The target is a LAGLIDADG homing endonuclease domain-containing protein from Burkholderiales: MNNLTSVVVPEPAQFYCEADERNFFTWLSGIDGISKYVGTQSGLNLTIPTPMDRGSFYDLVGLLSRYSLDLKCLRPLTINHPDQWFTDKKNYWYEKVFSS

The starting binder is an antibody Fv: VH: EVQLVQSGAEVKKPGESLKISCKGSGYSLTFIWIGWVRQMPGKGLEWMGIILLADGLTRYSPSFQGQVTISADKSITTAYLQWSSLKASDTAMYYCARIDFLKADSDSLLWGQGTLVTVSS VL: DIVMTQTPLSSPVTLGQPASISCRSSQSITINNGTIDLSWLQQRPGQPPRLLIYEGSNRASGVPDRFSGSGAGTDFTLKISRVEAEDVGVYYCMQMWIHKLTFGGGTKVEIK

Predicted structure:
Amino acid sequence: MNNLTSVVVPEPAQFYCEADERNFFTWLSGIDGISKYVGTQSGLNLTIPTPMDRGSFYDLVGLLSRYSLDLKCLRPLTINHPDQWFTDKKNYWYEKVFSS
Amino acid sequence: EVQLVQSGAEVKKPGESLKISCKGSGYSLTFIWIGWVRQMPGKGLEWMGIILLADGLTRYSPSFQGQVTISADKSITTAYLQWSSLKASDTAMYYCARIDFLKADSDSLLWGQGTLVTVSS
Amino acid sequence: DIVMTQTPLSSPVTLGQPASISCRSSQSITINNGTIDLSWLQQRPGQPPRLLIYEGSNRASGVPDRFSGSGAGTDFTLKISRVEAEDVGVYYCMQMWIHKLTFGGGTKVEIK
């Protein structure tokens, strides 16, 4: 049963050129597991049908990591996921998502 | 003010090609999606596909995949809907819609005036 | 895929009387932060559609307060408290996702 989950991700503090900003939003818009995004004062509010597929989650981790953004906002996508991969401590991103 | 202007009405014969346009105007059109919607005479709205103007990323409704081509020229903020060979069943009103996903309010969605396409022998 | 089903198909209404239009989604479109992922469109005869309600209940700019939207889960309603002649047209519920748009089948409001 899919639920719509809100995840607020930080925006990069700055983009170094127009192409940089374009590439960020093109990457974001290409992640199939994200249904929409809305700009807010606290960041981008993503609407994500959960449980999220691995590929989409991986792409989102990649995007945030490439821009050195905090991954802790992704915790709601991993907790209670039926696929144990999302809580597997061997994933390179696990500590950045779950550390305090 | 942001506006969408579609190309004029078309009267065509079966087998002819056609390309219709949807031109946006105004500032701050970066990261804008253009959707194409068909409305057959007396019928409801049908999503055909959507394109991100900035890089041409395109998604088609399964019903229209392979039936039309959606493209864009970002330098003039214009999206296109194109048929290689029209059929009589393509007779309809065609709308473009500008979608700004960064907005949640009234500015998130703007419609063009429509292009009537009539295909008859 | 989400399917949205509108009822009634046609709503003939006496001027000044209320109208109520339902949209049912095949799965929940309420986001876990409480936001309703649903818009309403109005299409007057011979005109393009226009945004009427966004996020379930918020009136778009210039929309009279006789229009209201409500609902939760899978069941949503657009109400017109006192129908006026300019309210004649077809009303659609809609969901806007970056990968697709989804429309309800439409409800025609007409004066009897």

The site has a helical side, where the heavy chain meets target residues E21, R22, F25, T26 and S29, and a strand side, where CDR-H3 and the light chain cover L4 to S6 and S35 to G39. Binder residues carry H: or L: for their chain, target residues have no prefix, and numbering is sequential along each chain. All the structures and outcomes here are computed, and none is measured.

The first step is L:N33M + L:M96T. In CDR-L1, L:N33 hydrogen-bonds to S6 and rests against it, while L:M96 in CDR-L3 only grazes K36. The variant is thought to leave the binder far less able to bind than the start. It cannot be placed reliably on the target. Methionine could not make the same hydrogen bond, but either substitution might be responsible, and both are dropped.

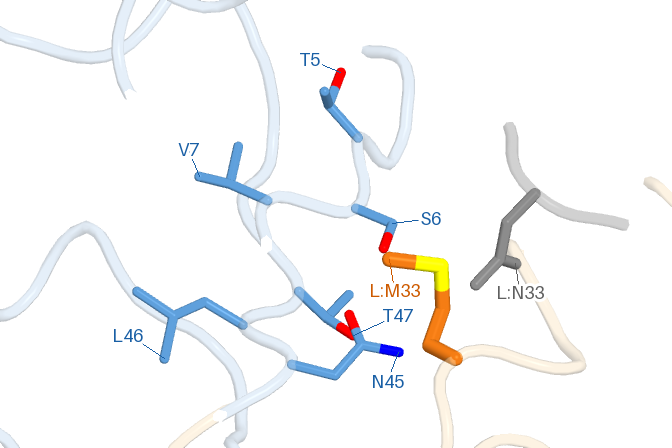
L:N33M is laid onto the earlier pose near S6 and T47, with the old side chain gray, the new one orange and target residues blue. These views use one predicted model apiece and draw its polar contacts as dashes; the text follows the consensus of the predictions, so the two can differ.

Next is L:N32Y. This asparagine pairs its backbone with that of L4, touches T5 and hydrogen-bonds to the S6 backbone. Predicted affinity, set against the start, comes out far behind. No trustworthy pose emerges, though a bulky ring plausibly fits poorly where the loop runs so close to a target strand.

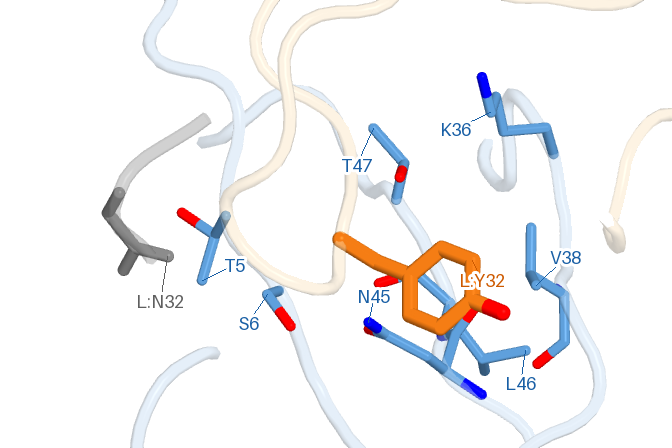
L:N32Y is laid onto the earlier pose beside T5, S6 and T47.

H:F31K changes a CDR-H1 phenylalanine lying against E21, R22 and F25. It is predicted to enhance affinity, and becomes the best design so far. The lysine keeps the F25 contact and forms a salt bridge with E21. A flexible chain with a charged tip probably suits this partly polar surface better than a ring does.

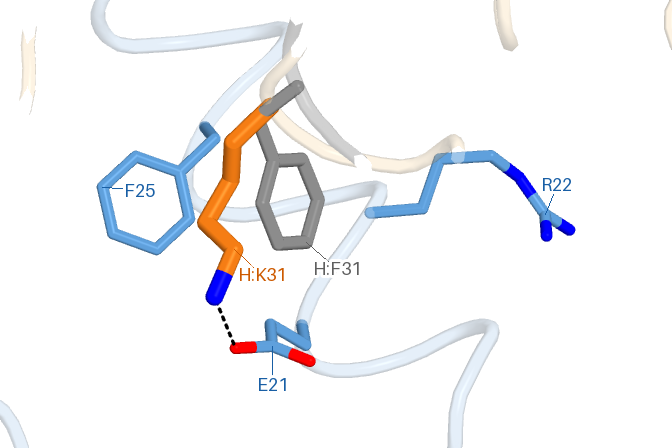
H:F31K is shown with E21, R22 and F25.

L:T30F enlarges a CDR-L1 residue that just brushes L4. On this prediction, it would make binding much weaker, so the threonine stays. Phenylalanine makes no more of L4 than threonine did, and the contacts do not explain the loss.

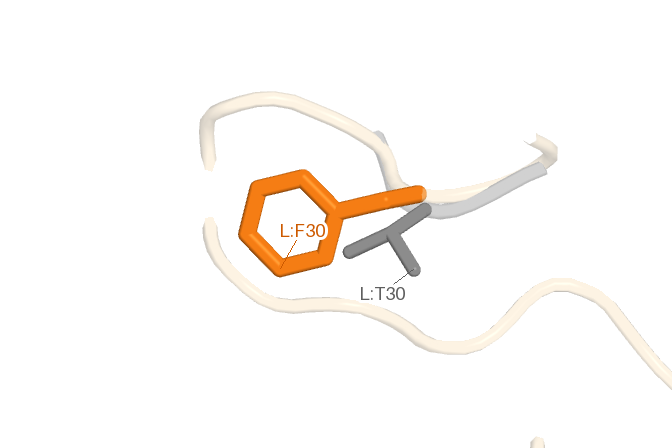
L:T30F is shown with no target residue near enough to draw.

L:W97I replaces a CDR-L3 tryptophan that leans on L4 and S35. The binder is expected to be far less able to bind, and the substitution is dropped. Isoleucine keeps S35 but loses L4. Nearby, L:I98 gains contact with S35, while L:H99 loses its hydrogen bond to the I34 backbone, so the cost may lie partly in how the loop settles.

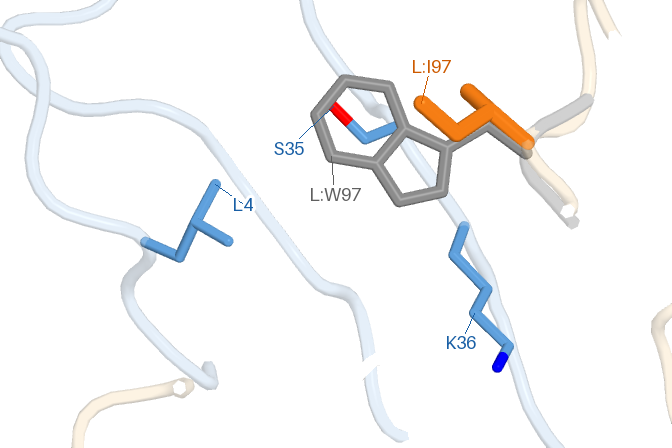
L:W97I is shown with L4, S35 and K36.

H:K31V exchanges the lysine that pairs with E21 and touches F25. Its computed affinity comes out about even with the best design so far, which keeps lysine. Valine holds F25 without the salt bridge, suggesting that the earlier gain owes as much to removing phenylalanine as to adding charge.

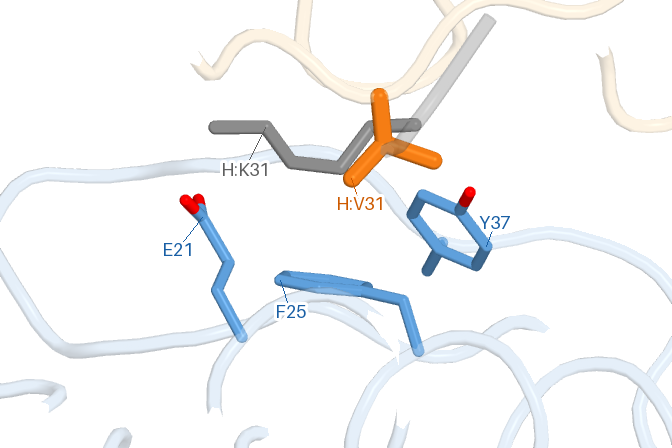
H:K31V is shown with E21, F25 and Y37.

H:R59S + L:W97H alters both the CDR-H2 arginine that forms a salt bridge with D32 and the tryptophan on L4 and S35. The pair is predicted to reduce affinity sharply and is set aside. The model finds no dependable placement. Serine cannot supply the salt bridge, but that cost cannot be separated from the histidine's effect.

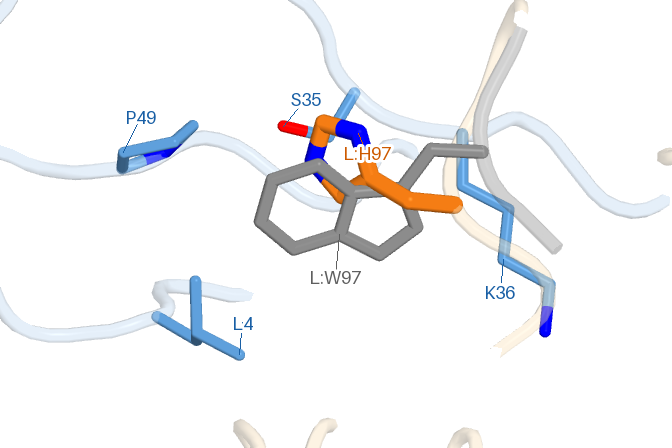
L:W97H is laid onto the earlier pose near L4, S35 and K36.

H:L102Y comes next, in CDR-H3, where leucine sits against F25 and Y37 and makes a backbone hydrogen bond with G39. On this prediction, binding would be stronger, and the tyrosine is carried forward. It keeps those contacts, adds packing against E11, G39 and L44, and hydrogen-bonds to E11. Elsewhere, H:T30 comes into contact with E21. The ring probably fills this largely hydrophobic patch more completely while bringing its hydroxyl to the carboxylate.

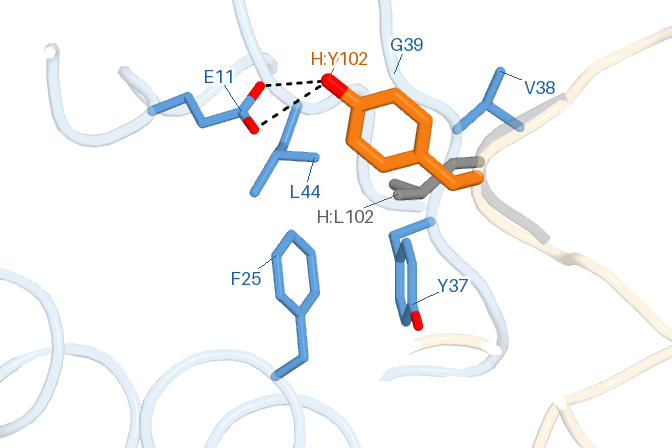
H:L102Y is shown with E11, F25, Y37, G39 and L44.

H:Y102Q puts glutamine in place of that tyrosine, amid E11, F25, Y37, G39 and L44. The variant is modelled as far less able to bind, so tyrosine remains. Glutamine still hydrogen-bonds to E11 and G39 but no longer packs against either. At T26, H:D55 gains a hydrogen bond and H:L52 loses contact. Reaching E11 is apparently not enough without the ring's broad surface.

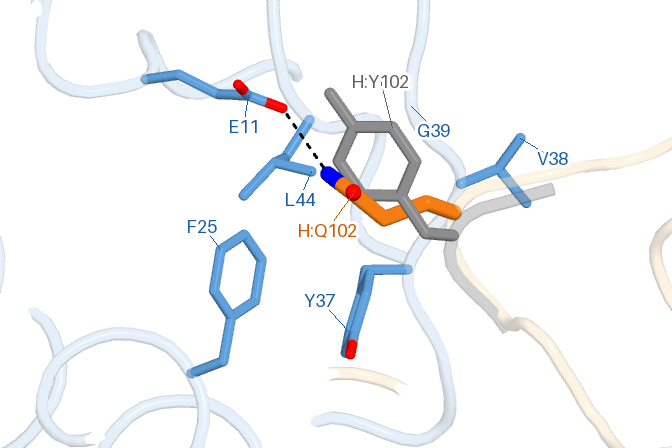
H:Y102Q is shown with E11, F25, Y37, G39 and L44.

H:A104V + L:D37H changes a CDR-H3 alanine resting on V38 and a CDR-L1 aspartate that forms a salt bridge with K36. Predicted affinity comes out far behind the best design so far, and neither is kept. With no reliable pose to inspect, crowding at V38 and loss of the charge pair are both possible causes.

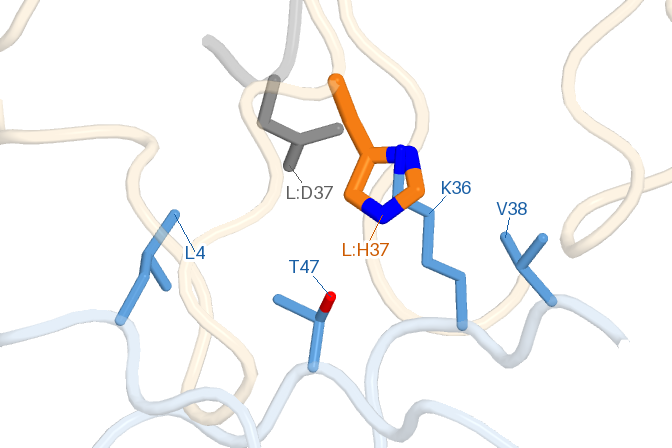
L:D37H is laid onto the earlier pose near L4, K36 and V38.

H:Y102T + L:N32D replaces the tyrosine spanning E11, F25 and L44, along with the asparagine running beside L4 to S6. The pair is predicted to reduce affinity and is dropped. Aspartate keeps all the asparagine's contacts. Threonine retains F25, Y37 and the G39 backbone bond but gives up E11, L44 and the packing on G39. That points toward the threonine, although the aspartate's charge may also contribute.

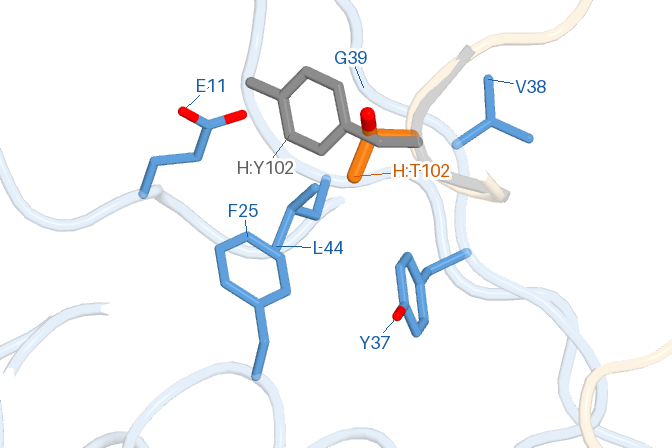
H:Y102T is shown with E11, F25, Y37, G39 and L44.

H:T30N changes a CDR-H1 threonine lying against E21 and R22. On this prediction, binding would be little different, and threonine stays. Asparagine adds hydrogen bonds to E21 and to both the side chain and backbone of E18. Such bonds may do little more than replace ones made with water.

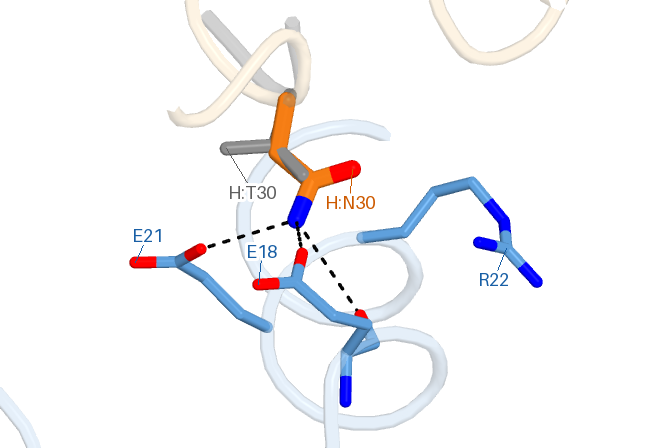
H:T30N is shown with E18, E21 and R22.

H:F101Y adds a hydroxyl to the CDR-H3 ring that rests on Y37. The variant is expected to be about as able to bind as before, and is not adopted. Tyrosine makes the same contact, and its hydroxyl appears to find no partner on the target.

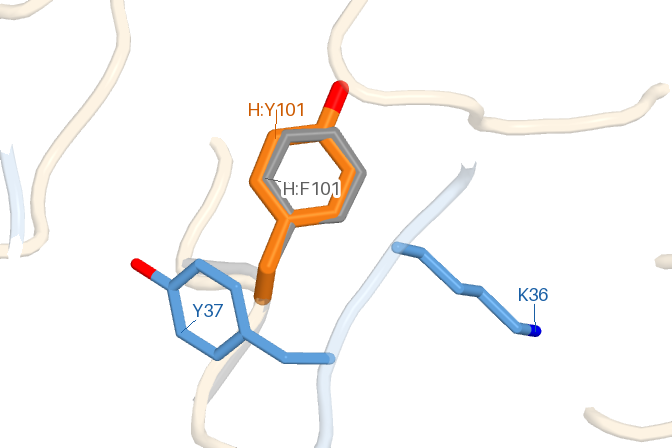
H:F101Y is shown with K36 and Y37.

H:W33F shrinks the CDR-H1 aromatic residue that lies on S29. Its computed affinity comes out ahead, making this the best design so far. Phenylalanine touches the same serine, so the smaller ring seems sufficient, but the contacts do not show why it is preferred.

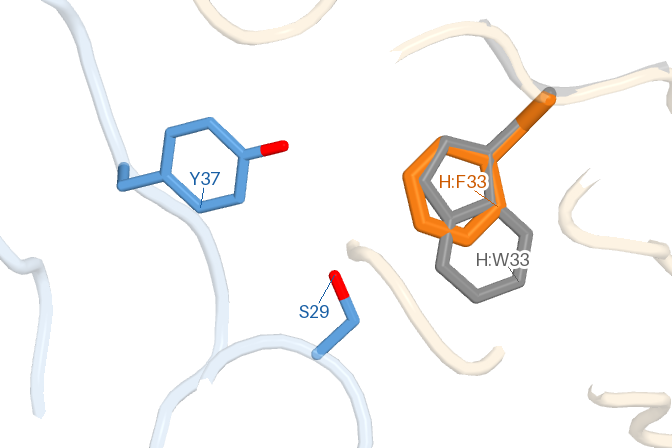
H:W33F is shown with S29 and Y37.

H:D55G + L:W97T changes a CDR-H2 aspartate against T26 and the tryptophan on L4 and S35. Together they are predicted to enhance affinity, and both are kept. Glycine only skims R22 and T26, and threonine contacts S35 alone. Elsewhere, H:T30 gains a hydrogen bond to E21 and L:I98 reaches I34, while H:F101 and H:Y102 lose Y37. This suggests a small shift across the interface, for which neither substitution can take sole credit. It also suggests that losing L4 is not the whole explanation for L:W97I.

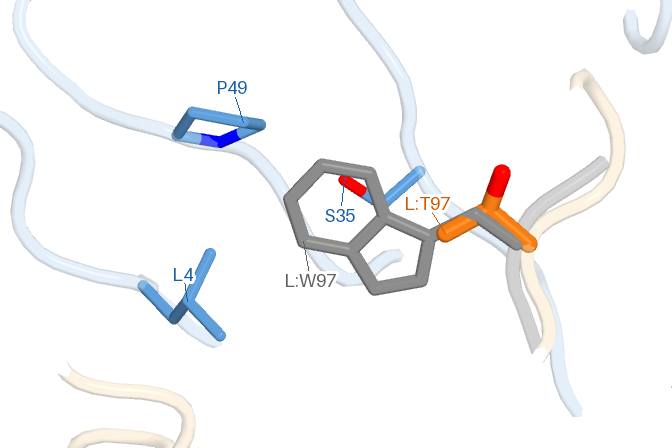
L:W97T is shown with L4, S35 and P49.

The best design overall carries H:F31K + H:W33F + H:D55G + H:L102Y + L:W97T. Its interface is confidently modelled, and it is predicted to bind far better than the start.

Its sequence is: VH: EVQLVQSGAEVKKPGESLKISCKGSGYSLTKIFIGWVRQMPGKGLEWMGIILLAGGLTRYSPSFQGQVTISADKSITTAYLQWSSLKASDTAMYYCARIDFYKADSDSLLWGQGTLVTVSS VL: DIVMTQTPLSSPVTLGQPASISCRSSQSITINNGTIDLSWLQQRPGQPPRLLIYEGSNRASGVPDRFSGSGAGTDFTLKISRVEAEDVGVYYCMQMTIHKLTFGGGTKVEIK

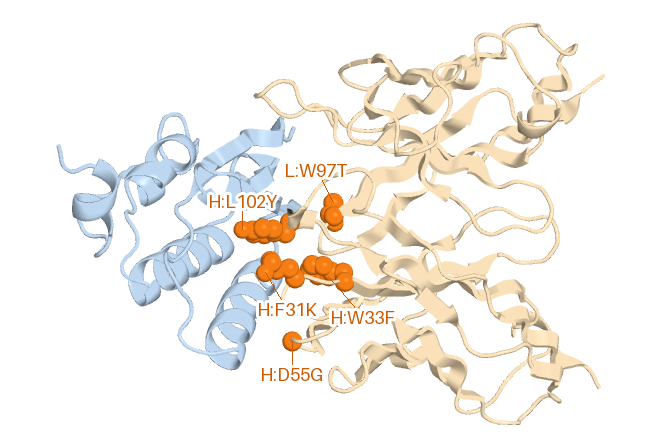
The whole final complex is shown with the target pale blue, the binder pale orange and side chains that differ from the start as orange spheres.

For this target, the predictions favor tyrosine at H:102, covering F25 and L44, hydrogen-bonding to E11 and pairing its backbone with G39. Along the helix they prefer lysine or valine to phenylalanine at H:31, and phenylalanine to tryptophan at H:33. Glycine at H:55 and threonine at L:97 are supported only as a pair. Additional polar groups at H:30 and H:101 bring no clear predicted benefit.

The favored design also holds the target's backbone through L:N32, L:I98 and L:H99, hydrogen-bonds to S6 through L:N33, and sets H:R59 against D32 and L:D37 against K36. These look worth preserving, though only L:N32 is ever changed alone. The predictions argue most directly against large aromatic residues at L:30 and L:32, isoleucine at L:97, and glutamine in place of the ring at H:102.